# Minibinder mutants against a tail fiber assembly protein

The target was a tail fiber assembly protein. Its modelled binding site combined helices, strands and loops, with aliphatic and aromatic side chains alongside small polar and acidic ones.

Target sequence: MREHMNNFKNFAPYTPGEDKRELVDAGVLFLLDENGNDWYECQKLFSECTKVIAYDSNNIVVSITDDASTLWPIGLSVAEVDSLPEDADINGGWVFRNNSVVKRIYSDTELQQQAESKKAALLSHAESVIATLERAVKLNMATDEEREKLEAWERYSVLVYRVDTAKPEWPEEPE

Starting 63-residue minibinder: MRRRLHVYVGPNLRPATKEEYEEIMSVLSEEQKEALEKYLGAVVELETKSGRIVYILIIEEEQ

In silico complex, binder last:
């Protein structure tokens, strides 16, 4: 069995030769991979039986298709794969490694950065809820339920602020 | 046969919505339209009025 599985790396813009001058003059763009393969010609080489993926310089899968002609892989690499994991998607959780699409494993630094971003988003959301409730209390317009809600969200905001993003444990959102 | 543009935006490339298709068709020059009709599968770079760079591909679809 075999087959050779195509993997065209690092497509970048280029200007083709004179035989394509009419197309260039009309504004058509061209891409060349690192081995000198033209993207329009590469499209003809993919098997009907395989999936085509595009991946970035960090090997993150950013596109999956049955039809390579729907891709414009500027700055990307394009590969064939025999199969995909059932839950594979293009949301940043999958990488191309060893001719396969596999689940991305985040480094400790990446996990901490994700936690930092989540912490900032939760704090921002809590502050927006608190600001509204504080105005109602300040204006003596708050119901008893709104006063209790304010205290719960203030407590939540403090707990979120104290989360250690190296080992995050997220408090439950009030409601 | 019907022709359909595929618009590739940012690092997450996807087909155009109907609204995006109409916007793109409004900024293509006549020379670009002629080239795209002559050379199916070709990709052209455009800047929209909002300043977004888009890549355009026309594919024929069978009815």
């Amino acid at each position: 069995m075999r087959e050779h599985m195509n993997n065209f790396k690092n497509f970048a813009p280029y200007t083709p030769g004179e035989d394509k001058r009419e197309l260039v003059d009309a504004g058509v763009l061209f891409l060349l991979d690192e081995n000198g393969n033209d993207w329009y010609e590469c499209q003809k080489l993919f098997s009907e039986c395989t999936k085509v993926i595009a991946y970035d310089s960090n090997n993150i899968v950013v596109s999956i298709t049955d039809d390579a002609s729907t891709l414009w892989p500027i700055g990307l690499s394009v590969a064939e794969v025999d199969s995909l994991p059932e839950d594979a998607d293009i949301n940043g959780g999958w990488v191309f490694r060893n001719n396969s699409v596999v689940k991305r494993i985040y480094s400790d630094t990446e996990l901490q950065q994700q936690a930092e971003s989540k912490k900032a988003a939760l704090l921002s959301h809590a502050e927006s809820v608190i600001a509204t409730l504080e105005r109602a209390v300040k204006l003596n317009m708050a119901t008893d339920e709104e006063r209790e809600k304010l205290e719960a969200w203030e407590r939540y905001s403090v707990l979120v602020y104290r989360v250690d993003t190296a080992k995050p444990e997220w408090p439950e959102e009030p409601e | 046969m019907r022709r359909r543009l595929h618009v590739y935006v940012g690092p997450n490339l996807r087909p155009a919505t109907k609204e995006e298709y109409e916007e793109i068709m409004s900024v293509l020059s006549e020379e670009q339209k002629e080239a795209l009709e002559k050379y199916l599968g070709a990709v052209v770079e455009l800047e929209t009025k909002s300043g977004r760079i888009v890549y355009i591909l026309i594919i024929e679809e069978e009815q």

All structures and binding effects described here, however plausible, were computed rather than measured. Each mutation was made in the binder and compared with the current lead, initially the starting design.

## 1. Val43Pro

Val43Pro, in the binder's third strand, ranked worse than the start. Neither design could be placed reliably on the target, so contacts offered no explanation. Proline lacks a backbone NH and may have disrupted the strand.

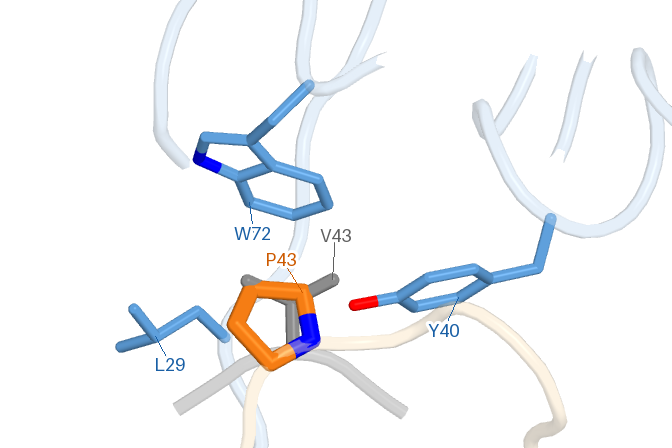
Val43Pro with target Leu29, Tyr40 and Trp72, showing the old side chain in gray, the new one in orange and target residues in blue. These views use one predicted model apiece and draw its polar contacts as dashes; some don't hold up in repeat predictions, and the text doesn't count them.

## 2. Tyr8Phe

Tyr8Phe was predicted to be neutral and was not kept. The starting pose was uncertain, and the first-strand phenylalanine made no consistent contact with the target, so the comparison said little about the missing hydroxyl.

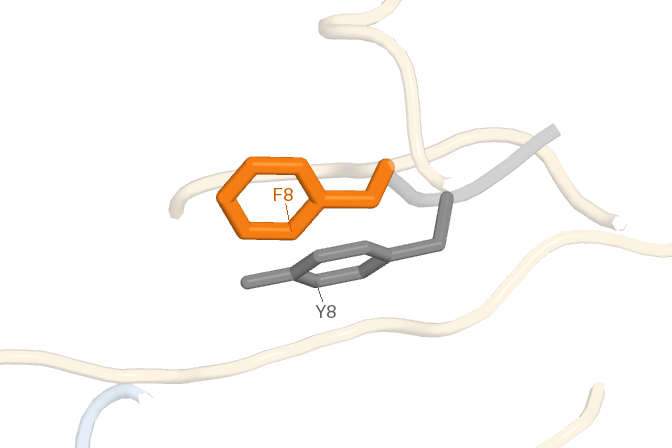
Tyr8Phe, with the old binder overlaid on the new pose and no target residue near enough to draw.

## 3. Leu57His

The Leu57His mutant was expected to be a far stronger binder and became the current lead. The binder now had a defined pose, although His57, in its fourth strand, only grazed target Ser69. A polar side chain may suit that neighborhood better than leucine, but so light a contact hardly explained the size of the gain.

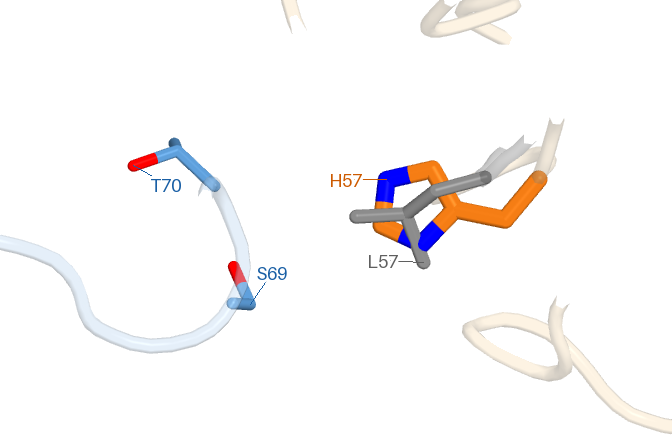
Leu57His with target Ser69 and Thr70.

## 4. Gly41Trp

Gly41Trp was predicted to be strongly deleterious. The loop glycine had brushed target Tyr40, whereas with tryptophan the binder no longer had a reliable placement. The loop may have needed glycine's small size or backbone freedom.

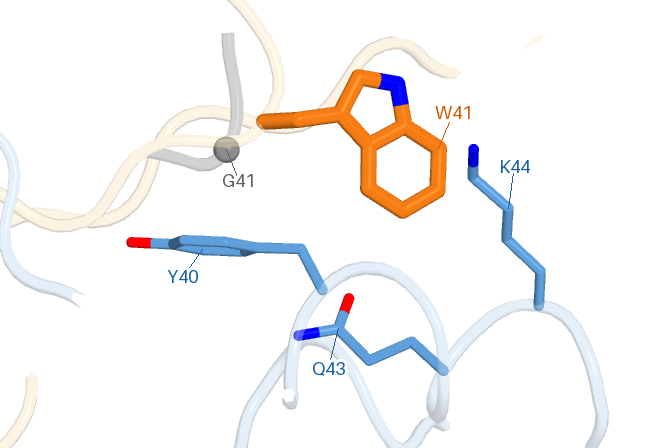
Gly41Trp with target Tyr40, Gln43 and Lys44.

## 5. Ile59Lys

Ile59Lys was predicted to stabilize the complex greatly and was carried forward. Isoleucine at this fourth-strand position had no consistent partner, while lysine formed a salt bridge with target Asp67. Pairing a long, positive side chain with that carboxylate probably outweighed the lost contact between binder Glu31 and target Ala26.

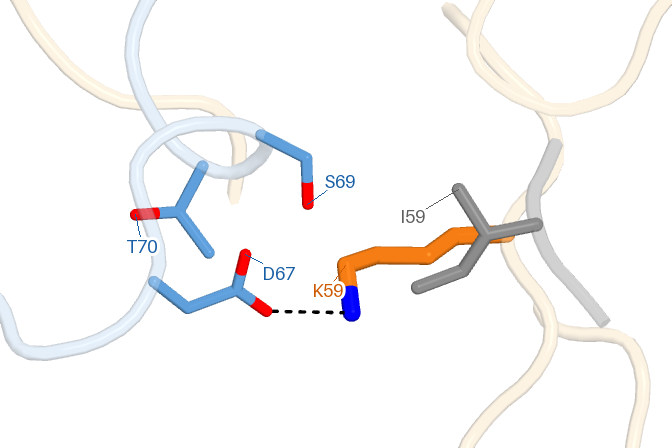
Ile59Lys with target Asp67, Ser69 and Thr70.

## 6. Gly41Trp

Gly41Trp, now made in the lead carrying Lys59, ranked worse. Where glycine had only skimmed target Tyr40, the indole rested against both Tyr40 and Leu23. However, binder Lys38 lost its salt bridge to target Glu22, suggesting that fitting the ring disturbed the neighboring segment.

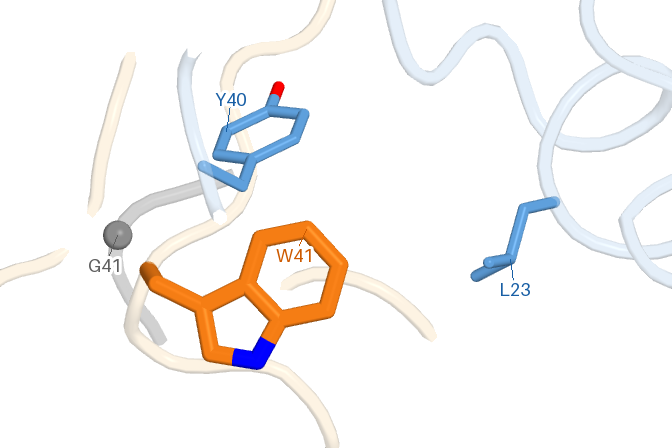
Gly41Trp with target Leu23 and Tyr40.

## 7. Gly41Thr

Gly41Thr was expected to hurt badly. Threonine added only glancing contacts with target Gln43 and Ser69 to the one with Tyr40. Binder Leu13 and Gln32 gained contacts, but Tyr8 left target Trp72, and binder Pro11 lost both its packing on Val62 and its backbone hydrogen bond with Trp72. Since small and large replacements both fared poorly, the loop probably depended on a conformation that favors glycine.

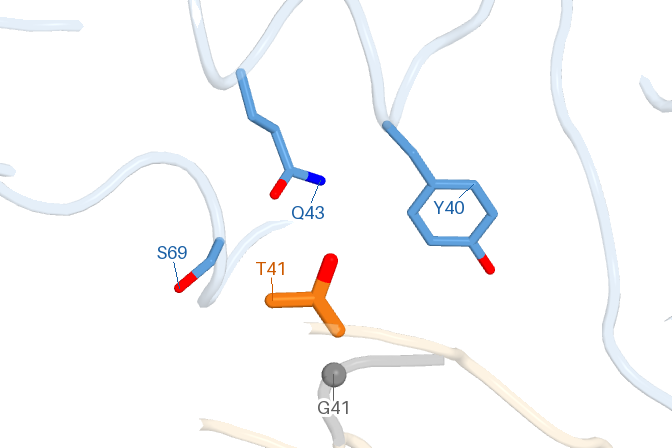
Gly41Thr with target Tyr40, Gln43 and Ser69.

## 8. Glu45Leu

With Glu45Leu, the design was expected to be a much weaker binder. Both side chains lay against target Leu29 from the third strand, so the added hydrophobicity brought no new local partner. Binder Leu13 gained target Leu71, but binder Tyr8 and Pro11 lost their hold on target Trp72 and Val62, suggesting an unfavorable shift in pose.

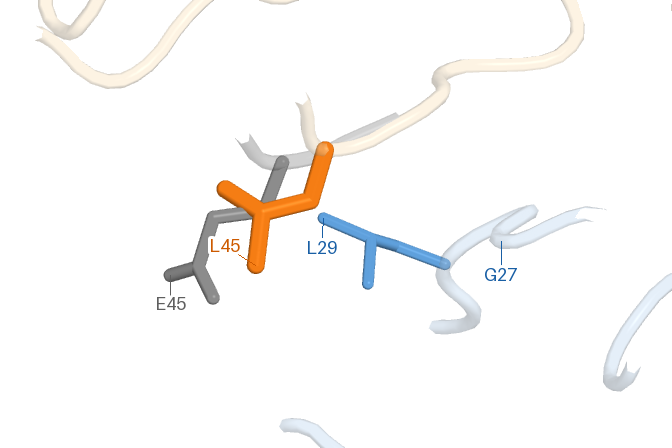
Glu45Leu with target Gly27 and Leu29.

## 9. Tyr39Glu

Tyr39Glu ranked about level with the current lead and was not adopted. The loop tyrosine had hydrogen-bonded to target Glu22 and leaned on Leu23, while glutamate kept only the Leu23 contact. Apparently neither the ring nor that hydrogen bond was essential.

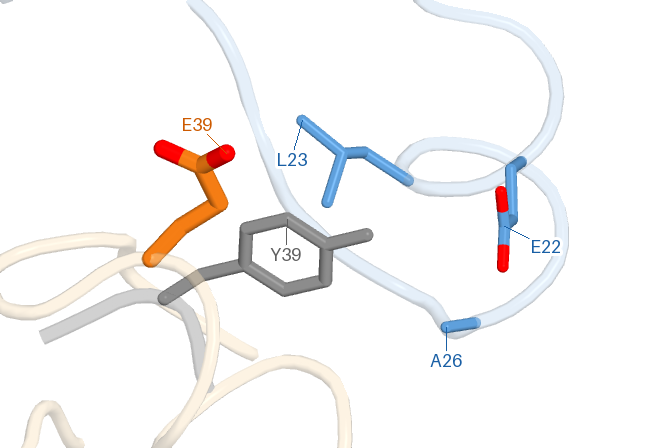
Tyr39Glu with target Glu22, Leu23 and Ala26.

## 10. Tyr55Arg

Tyr55Arg was predicted to destabilize the complex severely. The fourth-strand tyrosine had packed against target Leu29, whereas arginine merely brushed Leu29 and Trp72. Binder Tyr8 and Pro11 lost contacts with target Trp72 and Val62, although binder Gln32 and His57 gained hydrogen bonds. An aromatic ring probably covered the target leucine better than a flexible, charged chain.

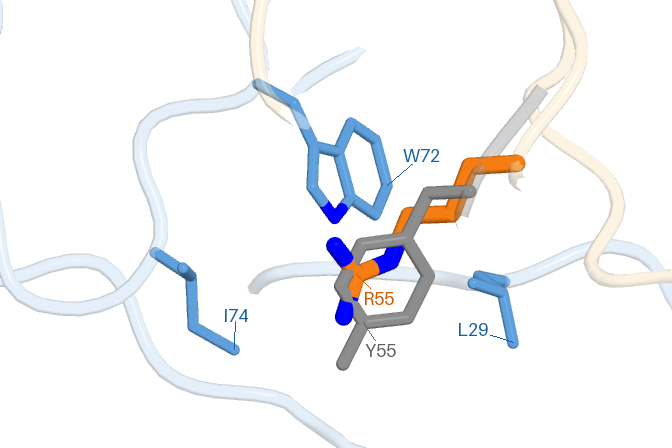
Tyr55Arg with target Leu29, Trp72 and Ile74.

## 11. Ala35Ile

Ala35Ile was predicted to be beneficial and joined His57 and Lys59 in the current lead. Alanine, in the binder's second helix, had scarcely reached target Ala26, while isoleucine nestled against Glu22, Leu23 and Ala26. Fuller nonpolar packing on this target helix was the likely benefit.

Binder Gln32 and Glu45 also gained hydrogen bonds to the backbones of target Ala26 and Gly27, respectively. In exchange, binder Leu13 left target Trp72, and binder Lys38 lost its salt bridge to Glu22.

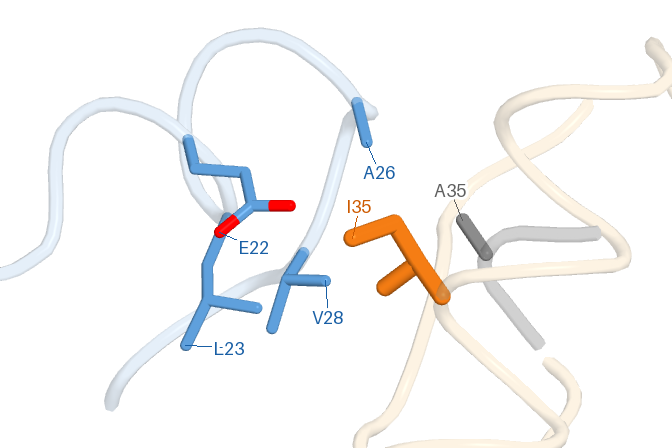
Ala35Ile with target Glu22, Leu23, Ala26 and Val28.

## 12. Tyr8Phe

Tyr8Phe, repeated in the updated lead, ranked far worse. Phenylalanine kept tyrosine's contact with target Trp72 and added Leu71. Despite other packing gains, binder Pro11 and Val44 parted from target Val62 and Gly27, and binder Asn12 lost its hydrogen bond to Thr70. The hydroxyl had no identified partner, but it may have supported a pose that the start, where this mutation was neutral, had never settled into.

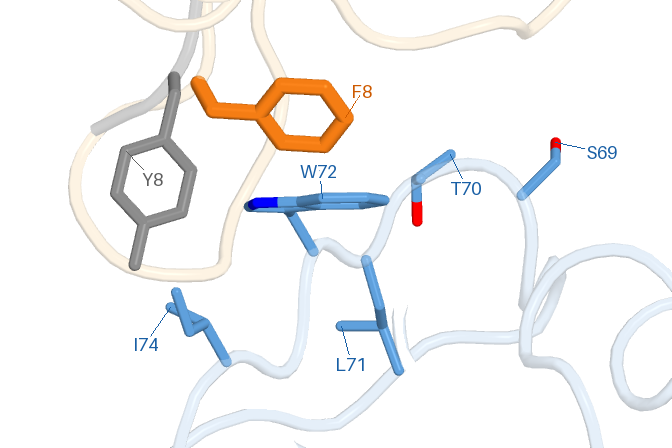
Tyr8Phe with target Ser69, Thr70, Leu71, Trp72 and Ile74.

## 13. Ala42Pro

Ala42Pro was predicted to be highly deleterious. Both residues sat against target Val28, and the unchanged contacts left the result unexplained. Proline may have strained the loop leading into the binder's third strand.

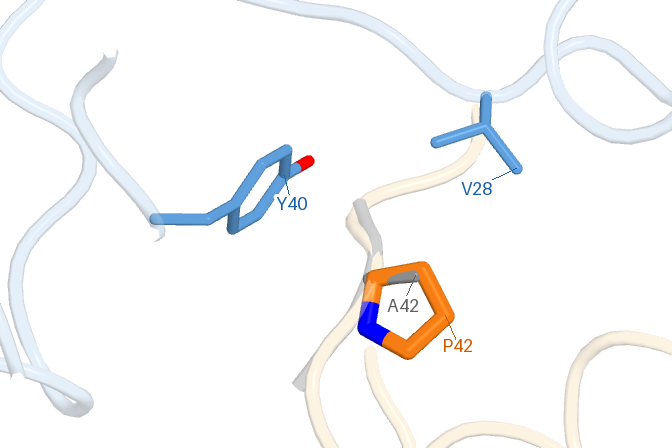
Ala42Pro with target Val28 and Tyr40.

## 14. Pro11His

Pro11His was expected to give a weaker binder. Histidine preserved the packing against target Val62 and Leu76 but lost the backbone hydrogen bond with Trp72. Proline's rigid ring probably held this binder loop in the shape needed for that bond.

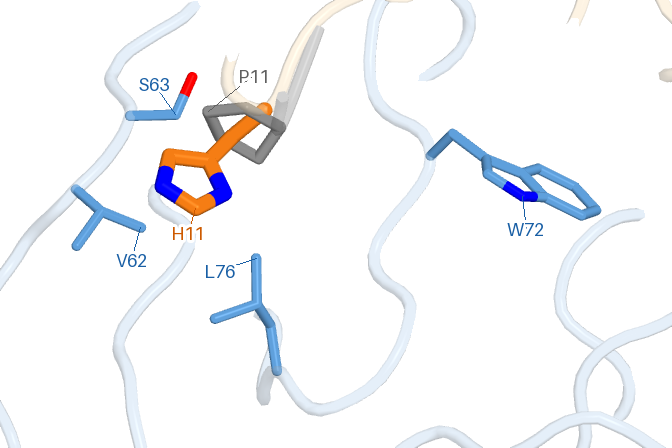
Pro11His with target Val62, Ser63, Trp72 and Leu76.

## 15. Lys59Arg

Lys59Arg was expected to hurt. Arginine retained the salt bridge with target Asp67 but not the hydrogen bond that lysine made to Ser69 in this lead. Binder Leu13 and Tyr55 gained packing, while Asn12 and Glu45 lost hydrogen bonds to the target backbone. Lysine's compact amino group seemed to fit better than the broader guanidinium, despite their equal charge.

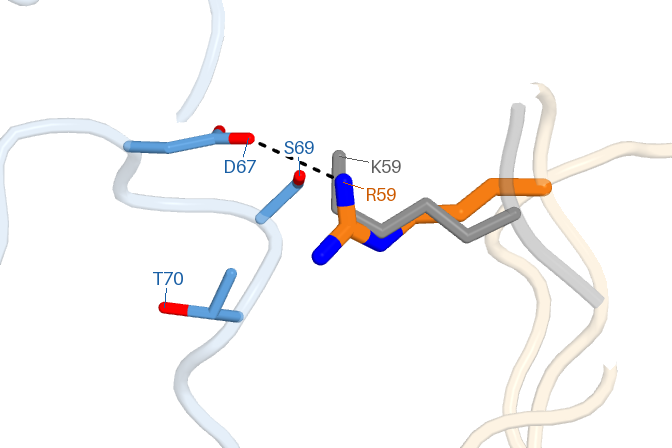
Lys59Arg with target Asp67, Ser69 and Thr70.

## 16. Val43Met

Val43Met was predicted to destabilize the complex greatly. Methionine kept valine's backbone hydrogen bonds with target Leu29 and Tyr40 and its contact with Trp72, and added packing on Leu29. Binder Leu13 and His57 also gained contacts, but Tyr8 and Pro11 lost theirs with target Trp72 and Val62. The longer side chain may have displaced them, whereas valine's short, branched shape suits a strand.

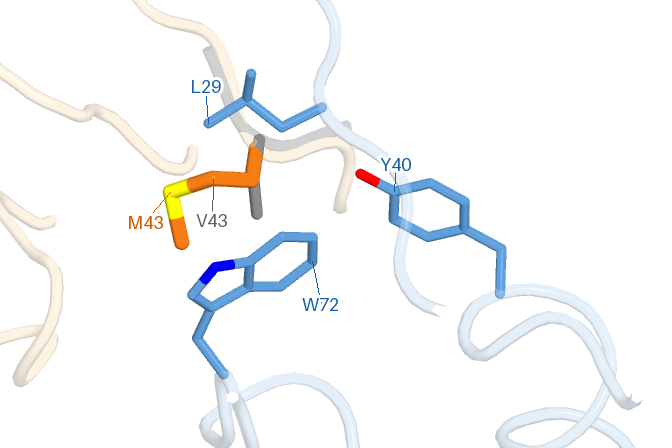
Val43Met with target Leu29, Tyr40 and Trp72.

## 17. Glu45Arg

Glu45Arg was predicted to be neutral, leaving the current lead unchanged. Arginine still lay against target Leu29, though the backbone hydrogen bond with Gly27 disappeared. Together with Glu45Leu, this suggested that a long side chain with a polar tip mattered more than the sign of its charge.

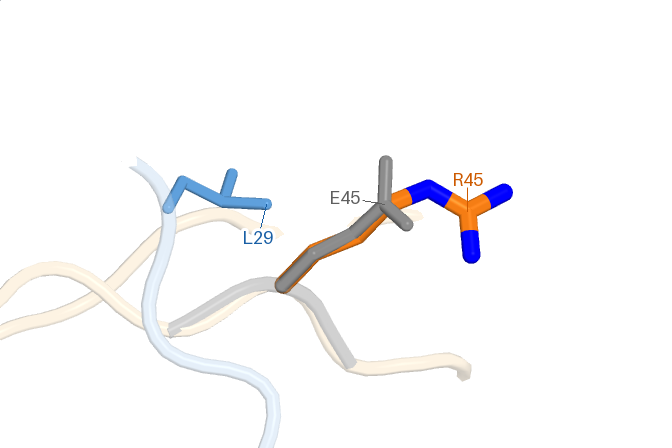
Glu45Arg with target Leu29.

## Final design

The best design, Ala35Ile + Leu57His + Ile59Lys, ranked far better than the start and had a confidently predicted interface.

Final sequence: MRRRLHVYVGPNLRPATKEEYEEIMSVLSEEQKEILEKYLGAVVELETKSGRIVYIHIKEEEQ

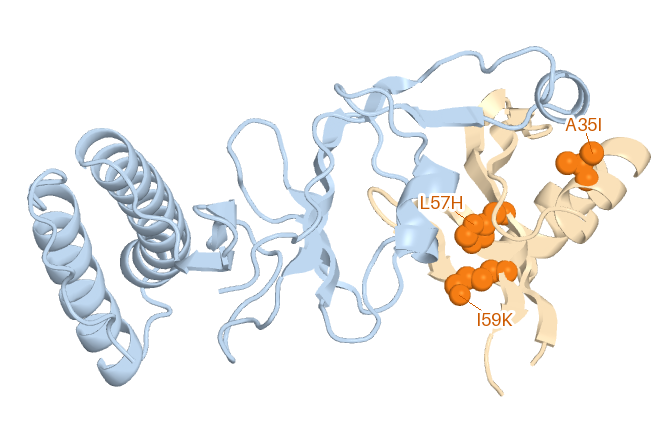
The final complex, with the target in pale blue, the binder in pale orange and side chains that differ from the start as orange spheres.

## What the predictions favored

The modelled interface rested on backbone pairing, with binder Val43 and Glu45 bonded to target Leu29 and Gly27, and binder Pro11 and Leu13 to target Trp72 and Thr70. Around these bonds, the predictions favored tyrosine at binder position 8 and compact valine at 43 against target Trp72, rigid proline at 11 against Val62 and Leu76, and an aromatic ring at 55 against Leu29. They also favored a branched hydrophobe at binder position 35 against the target helix, histidine over leucine at 57, and lysine at 59 to engage target Asp67 and Ser69.

Binder position 39 tolerated glutamate, and 45 accepted either charge. The predictions argued against replacing binder Gly41, placing proline at 42 or 43, lengthening 43 to methionine, or putting leucine at 45. Extra local packing was a poor guide on its own: several of the largest predicted losses added contacts while pulling binder Tyr8 and Pro11 away from target Trp72 and Val62.